# Nanobody substitutions against an Immunity 22 family protein

This site on an Immunity 22 family protein from Bacillota is rich in carboxylates, interspersed with tyrosines and exposed backbone. A binder has to compensate for the water it strips from these polar groups while fitting the surface between them. All structures and binding outcomes here are computed, not measured.

Target sequence: MEKQGWVSVWLGNINDEDSIGEYVDLTYDEDGESVPSQFFIDFKIDVDETDEDTIEKEVYKNSSSDIATLLDGCSYEEIVIPKIQKSINLKKSYNAVILIYNFQYQNEISSTGAFDFITATNYE

Starting nanobody: EVQLVESGGGVVQPGGSLRLSCAASGFTLSDYAMYWYRQAAGIERELIASINRRGRTNYVDSVKGRFTISRDNSENTMYLQMNSLRAEDTGLYYCARGRGKSGRGLAFVEYWGQGTLVTVSS

Co-folded model of the target and the binder:
Amino acid sequence: MEKQGWVSVWLGNINDEDSIGEYVDLTYDEDGESVPSQFFIDFKIDVDETDEDTIEKEVYKNSSSDIATLLDGCSYEEIVIPKIQKSINLKKSYNAVILIYNFQYQNEISSTGAFDFITATNYE
Amino acid sequence: EVQLVESGGGVVQPGGSLRLSCAASGFTLSDYAMYWYRQAAGIERELIASINRRGRTNYVDSVKGRFTISRDNSENTMYLQMNSLRAEDTGLYYCARGRGKSGRGLAFVEYWGQGTLVTVSS
Repeated sequence: MEKQGWVSVWLGNINDEDSIGEYVDLTYDEDGESVPSQFFIDFKIDVDETDEDTIEKEVYKNSSSDIATLLDGCSYEEIVIPKIQKSINLKKSYNAVILIYNFQYQNEISSTGAFDFITATNYE
Repeated sequence: EVQLVESGGGVVQPGGSLRLSCAASGFTLSDYAMYWYRQAAGIERELIASINRRGRTNYVDSVKGRFTISRDNSENTMYLQMNSLRAEDTGLYYCARGRGKSGRGLAFVEYWGQGTLVTVSS
């Protein structure tokens, strides 16, 4: 659901920047309408509840189970990282991050095999 | 203090070339995703090119194959090479940086240069 001041966080494992771009990035048809990416399809995210300009993603060479390493450089990291570190213990290592700001993920799908939904938190 | 200063704009004939520069200070340019925007008269700024922290580049369709974004980390400077210029490329060109380092958080573009004017006319 669209929700000002919230960020939803996914972590996953993926090969490289080309692969995460192909997975996440929206495309547009000839009429200018957004075409959902496989990420949106997998997690059943309604594109109309999101703002494409608030999507951030990152892929690392090495995997990690450390929240601060994975979310390093995200917008509002000084608020987001401590909040997530306090509430989340990762059960496995990841090399990739997807964030959607001003969006609270509420669907029941928590994992697709490649990515896991971790949490949503307030960054304001 | 974070500052971005564009230069290299000017008047050029259709089919010509220009190279824009964006000198950064107050931060290490290669640590951040960086952007070029342009603004034609009466239109909102539009993103035209980006380069992420790892050097991956992206372009809007209207400039693909004609424009090349690059950077020189030793000079803390980003460039936009513009070839095969057209009248519709006329506008004010800005470099920009976001609040976050990882890029594509375009809603959080925090820092802008002053802009450099490109005029393409016969």

Numbering is sequential along each chain, not by an antibody scheme. Each design is made from and compared with the parent, the best design so far.

## Arginine 56 to serine

Binder Arg56, in CDR2, rests against target Glu17 and forms a salt bridge with Asp18. Serine probably leaves the nanobody binding about as tightly, and the parent is kept. Ser56 only grazes target Glu17, suggesting that the lost bridge contributes little.

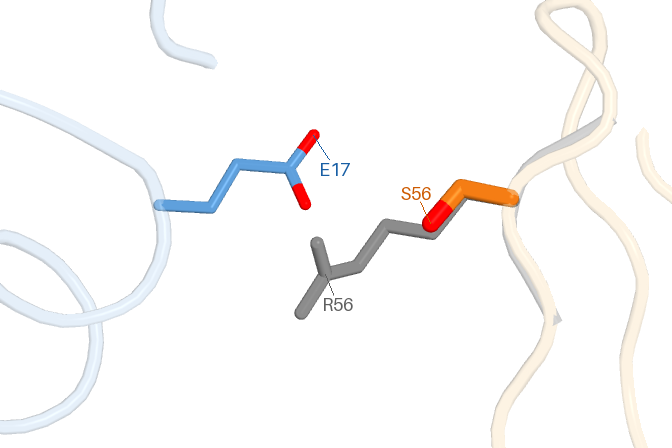
Arginine 56 to serine near target Glu17, with the parent overlaid on the new pose, the old side chain gray, the new orange and target residues blue. Throughout, dashed lines are the polar contacts of just the one model drawn; the text goes by what most predictions agree on, which may be fewer bonds.

## Glycine 100 to asparagine

In CDR3, the backbone of Gly100 hydrogen-bonds to target Ser75. Predicted affinity with asparagine stands far below the parent's. No reliable pose emerges; the loop may need glycine's small size or backbone freedom.

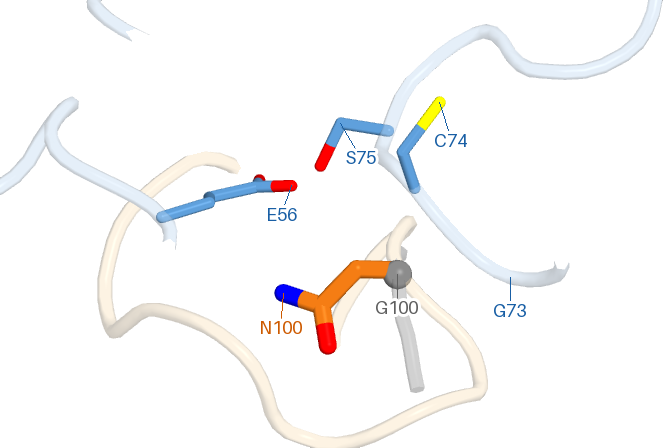
Glycine 100 to asparagine, with target Glu56, Gly73, Cys74 and Ser75.

## Arginine 99 to aspartate and phenylalanine 108 to asparagine

In CDR3, Arg99 pairs with target Glu78 and leans on Tyr76, while the binder's Phe108 nestles against target Ser75, Tyr76 and Tyr101. With both replaced, the design is predicted to be a much looser binder. It cannot be placed confidently. Charge repulsion and loss of aromatic packing are both plausible causes.

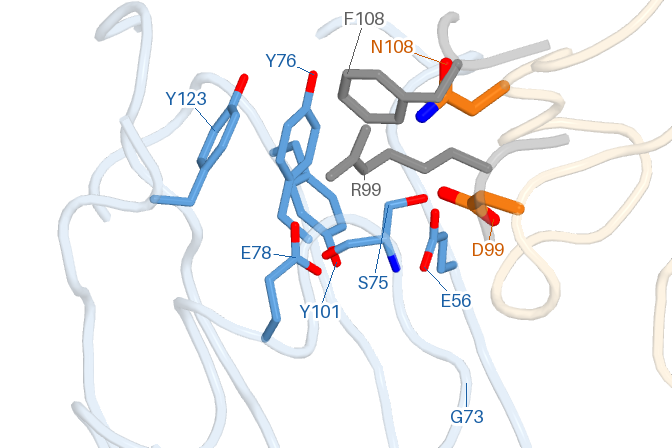
Arginine 99 to aspartate and phenylalanine 108 to asparagine, overlaid on the parent's pose near target Tyr76, Glu78 and Tyr101.

## Arginine 56 to lysine and leucine 106 to tyrosine

Binder Arg56 contacts target Glu17 and Asp18, and CDR3's Leu106 lies against target Asp53, their backbones hydrogen-bonded. Together, the substitutions probably leave the nanobody binding less tightly. The new residues keep those contacts, and binder Ala107 gains packing against target Thr54, so the contacts do not explain the decline.

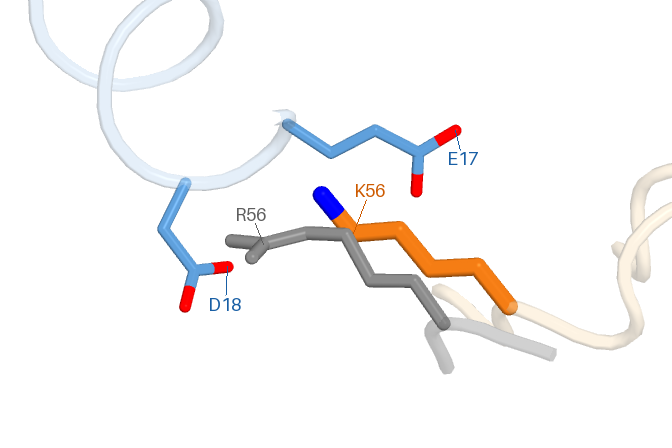
Arginine 56 to lysine, with target Glu17 and Asp18.

## Arginine 99 to asparagine

Here the binder's Arg99, partner to target Glu78 and Tyr76, changes alone. Computed affinity falls far below the parent's, and the pose is uncertain. Even a neutral replacement is costly, which suggests that arginine's charge, reach or both matter.

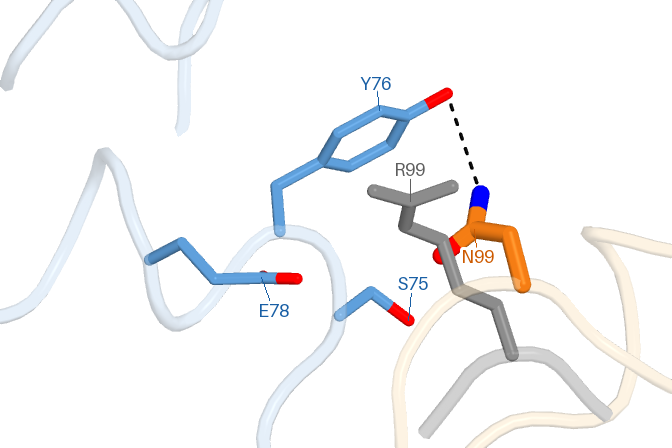
Arginine 99 to asparagine, with target Ser75, Tyr76 and Glu78.

## Serine 102 to isoleucine

Ser102, in CDR3, only brushes the target's Glu56 to Glu58 strand and loop residues Gly73 and Cys74. The isoleucine design is predicted to be a much tighter binder and becomes the parent.

Ile102 presses against both stretches and makes a backbone-to-backbone hydrogen bond with target Gly73, although binder Gly100 loses its bond to target Ser75. The larger, nonpolar side chain likely fills space between strand and loop that serine leaves open.

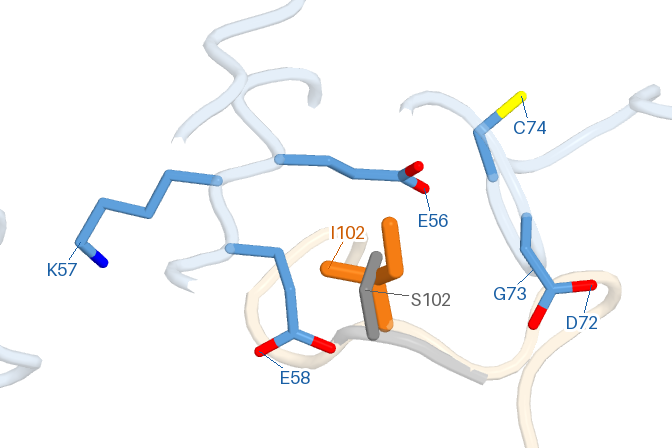
Serine 102 to isoleucine, with target Glu56 to Glu58 and Asp72 to Cys74.

## Glycine 105 to alanine and valine 109 to isoleucine

In CDR3, Gly105 skims target Asp53, Ile55 and Glu56, while the binder's Val109 has no lasting target contact. The pair probably leaves the nanobody binding more tightly, and both substitutions are carried forward.

Ala105 sits against target Thr54 and Glu56, while binder Ile109 still makes no stable contact. Target Ser75 gains packing from binder Arg99 and recovers its bond to binder Gly100, but binder Ile102 eases off target Glu56 and Lys57. Alanine's added methyl is a plausible contributor, though neither substitution is tested alone.

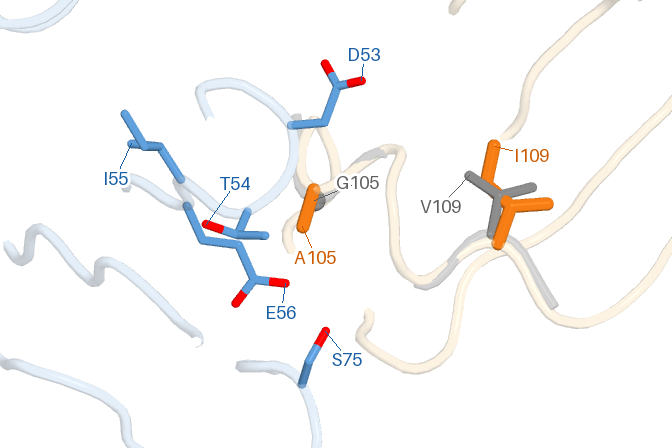
Glycine 105 to alanine and valine 109 to isoleucine, with target Asp53 to Glu56 and Ser75.

## Arginine 53 to tyrosine and alanine 105 to glycine

CDR2's Arg53 bridges the carboxylates of target Glu58 and Asp72 and bonds to the latter's backbone. Binder Ala105 touches target Thr54 and Glu56. Modelled affinity after both substitutions stands far below the parent's.

Tyr53 offers only a hydrogen bond to target Glu58, and binder Gly105 scarcely reaches target Asp53. Binder Asn52 and Arg54 lose their bonds to target Glu17, and binder Arg99 leaves target Ser75. Lost charge pairing and lost packing may both contribute.

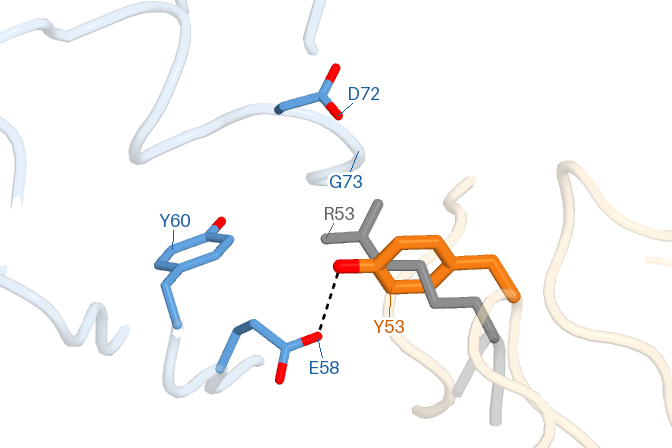
Arginine 53 to tyrosine, with target Glu58, Tyr60, Asp72 and Gly73.

## Arginine 53 to valine and isoleucine 102 to threonine

Binder Arg53 pairs with target Glu58 and Asp72, and binder Ile102 fits against target Glu58, Gly73 and Cys74. With both changed, the design is expected to be a far looser binder. Val53 makes no persistent contact, and Thr102 retains only its packing and backbone bond with target Gly73. Either loss could account for the drop.

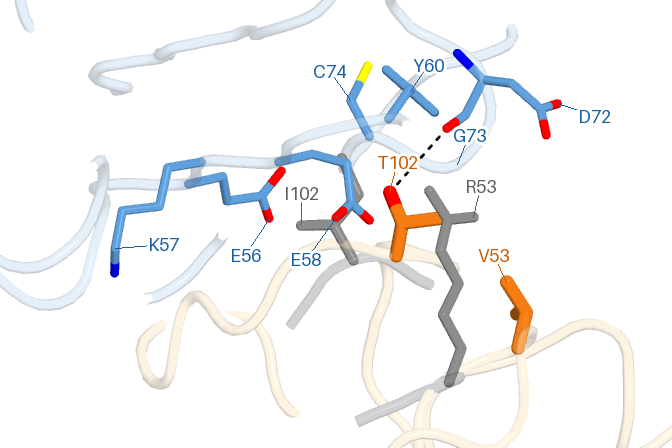
Arginine 53 to valine and isoleucine 102 to threonine, with target Glu58, Asp72, Gly73 and Cys74.

## Arginine 104 to glutamine

In the parent, CDR3's Arg104 makes only glancing contact with target Asp53 and Ile55. In the starting design, it pairs with target Asp25 but lies near the target's positively charged Lys57. Glutamine probably leaves the nanobody binding more tightly, and this design becomes the parent.

Gln104 lies along target Lys57 and hydrogen-bonds to its backbone and side chain, while binder Arg54 loses its bond to the backbone of target Val59. A neutral amide likely suits a lysine neighbour that would repel arginine.

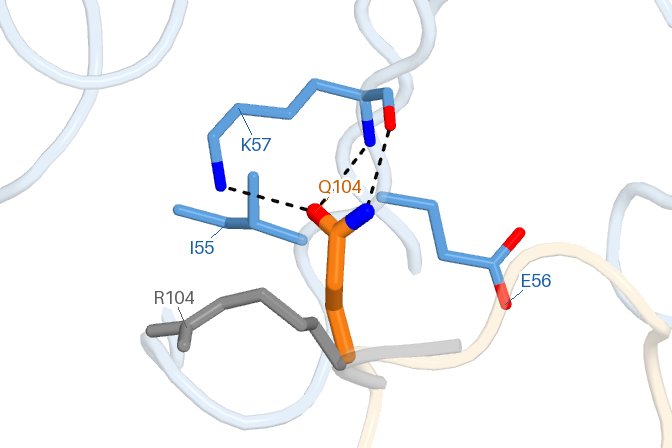
Arginine 104 to glutamine, with target Ile55, Glu56 and Lys57.

## Phenylalanine 108 to tyrosine

The ring of binder Phe108 meets target Ser75, Tyr76 and Tyr101. With a hydroxyl added, predicted affinity stands far below the parent's. Tyr108 keeps target Tyr76 but trades the other partners for Thr54. Binder Gln104 loses its bond to the side chain of target Lys57, and binder Ala107 its packing with target Asp53. The hydroxyl may fit poorly, displacing the ring and nearby loop.

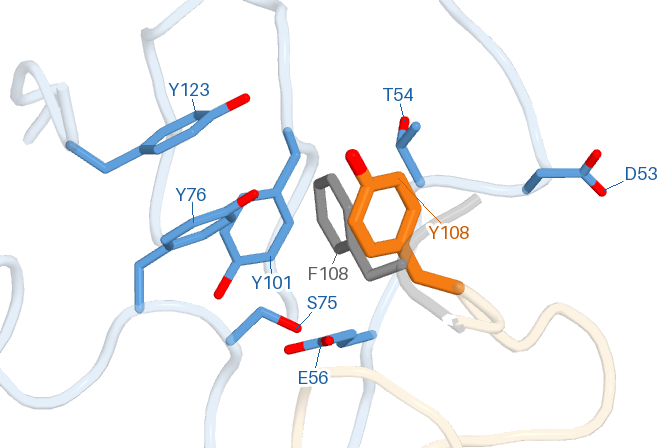
Phenylalanine 108 to tyrosine, with target Thr54, Ser75, Tyr76 and Tyr101.

## Lysine 101 to aspartate

CDR3's Lys101 rests on target Gly73, their backbones hydrogen-bonded. The aspartate design is predicted to be a much looser binder, with no dependable pose. Lysine has no salt bridge to lose, so the cause may be broader repulsion from the acidic surface or an altered loop shape.

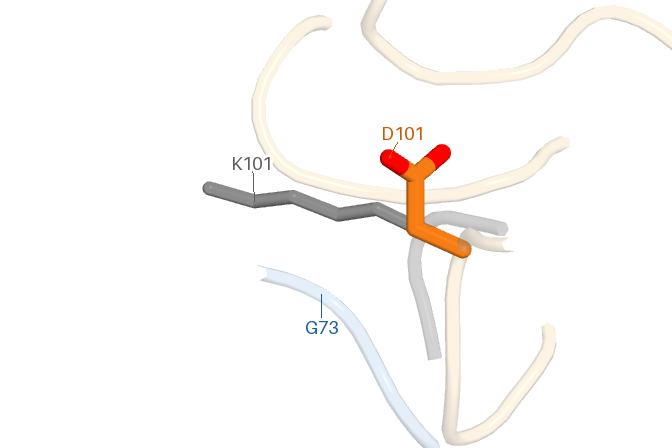
Lysine 101 to aspartate, with target Gly73.

## Leucine 106 to arginine

Binder Leu106 holds target Asp53 through packing and backbone hydrogen bonding. Arginine probably leaves the nanobody binding far less tightly. Arg106 keeps those contacts and adds a salt bridge to the same aspartate, while binder Arg99 slips off target Ser75. These changes hardly explain so large a fall; perhaps the new bridge does not repay the cost of shedding water.

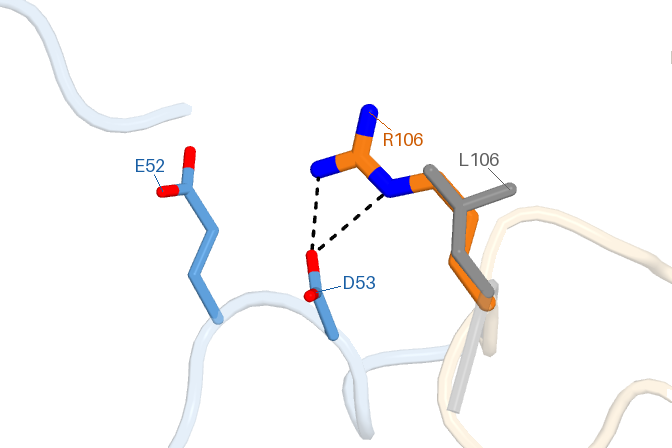
Leucine 106 to arginine, with target Glu52 and Asp53.

## Isoleucine 102 to serine

In this parent, binder Ile102 covers target Gly73 and Cys74. Computed affinity with serine restored stands far below the parent's. Ser102 keeps the backbone bond to target Gly73 and adds another through its hydroxyl, but the packing disappears. Binder Gly100 loses its bond to target Ser75, while binder Gln104 gains contact with target Glu56. Nonpolar bulk appears more valuable here than extra hydrogen bonding.

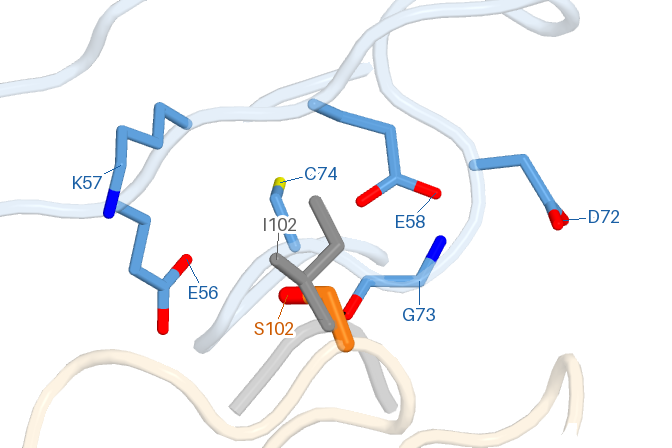
Isoleucine 102 to serine, with target Glu56 to Glu58 and Asp72 to Cys74.

## Arginine 53 to histidine and phenylalanine 108 to glycine

Binder Arg53 engages target Glu58 and Asp72, and binder Phe108 meets target Ser75, Tyr76 and Tyr101. Replacing both gives a design predicted to be a far looser binder. Its pose is unresolved. Histidine is shorter than arginine and mostly neutral, and glycine removes the ring entirely, so either could be responsible.

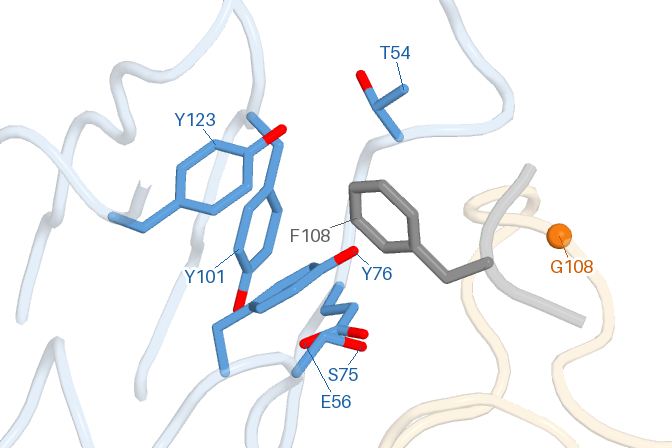
Phenylalanine 108 to glycine, overlaid on the parent's pose near target Ser75, Tyr76 and Tyr101.

## What this target wants from a binder

The best design combines serine 102 to isoleucine, arginine 104 to glutamine, glycine 105 to alanine and valine 109 to isoleucine. It is predicted to bind far more tightly than the starting nanobody, with a confidently modelled interface.

Final sequence: EVQLVESGGGVVQPGGSLRLSCAASGFTLSDYAMYWYRQAAGIERELIASINRRGRTNYVDSVKGRFTISRDNSENTMYLQMNSLRAEDTGLYYCARGRGKIGQALAFIEYWGQGTLVTVSS

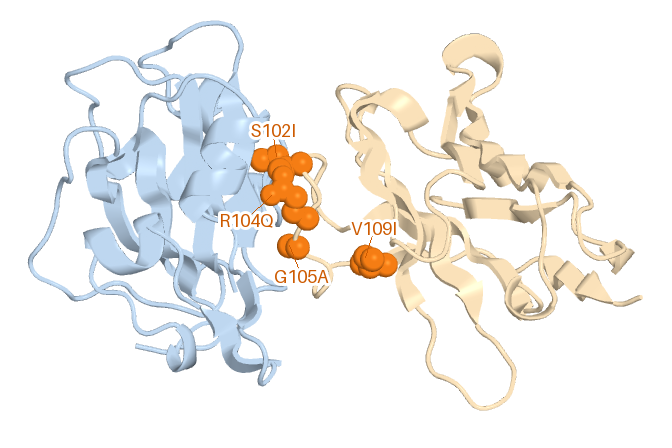
The final complex, with the target pale blue, the binder pale orange and side chains that differ from the start as orange spheres.

The predictions favor long, positive side chains at specific binder positions: Arg99 beside target Glu78, and Arg53 between target Glu58 and Asp72, though evidence for the latter arginine comes only from paired substitutions. Positive charge is not favored everywhere. Binder Arg56 is replaceable by serine, leucine outperforms arginine at 106, and neutral Gln104 better suits target Lys57.

They also favor a close-fitting CDR3 whose backbone bonds to target Asp53, Gly73 and Ser75. Binder Ile102 supplies nonpolar bulk against target Gly73 and Cys74, and binder Phe108 sets a plain aromatic ring against the target's tyrosines. Binder Ala105 and Ile109 help as a pair, with only the alanine in steady contact.

On the binder, the predictions argue against replacing Gly100 with asparagine, putting acids at 99 or 101, shrinking 102 to a small polar residue, or adding a hydroxyl to the ring at 108.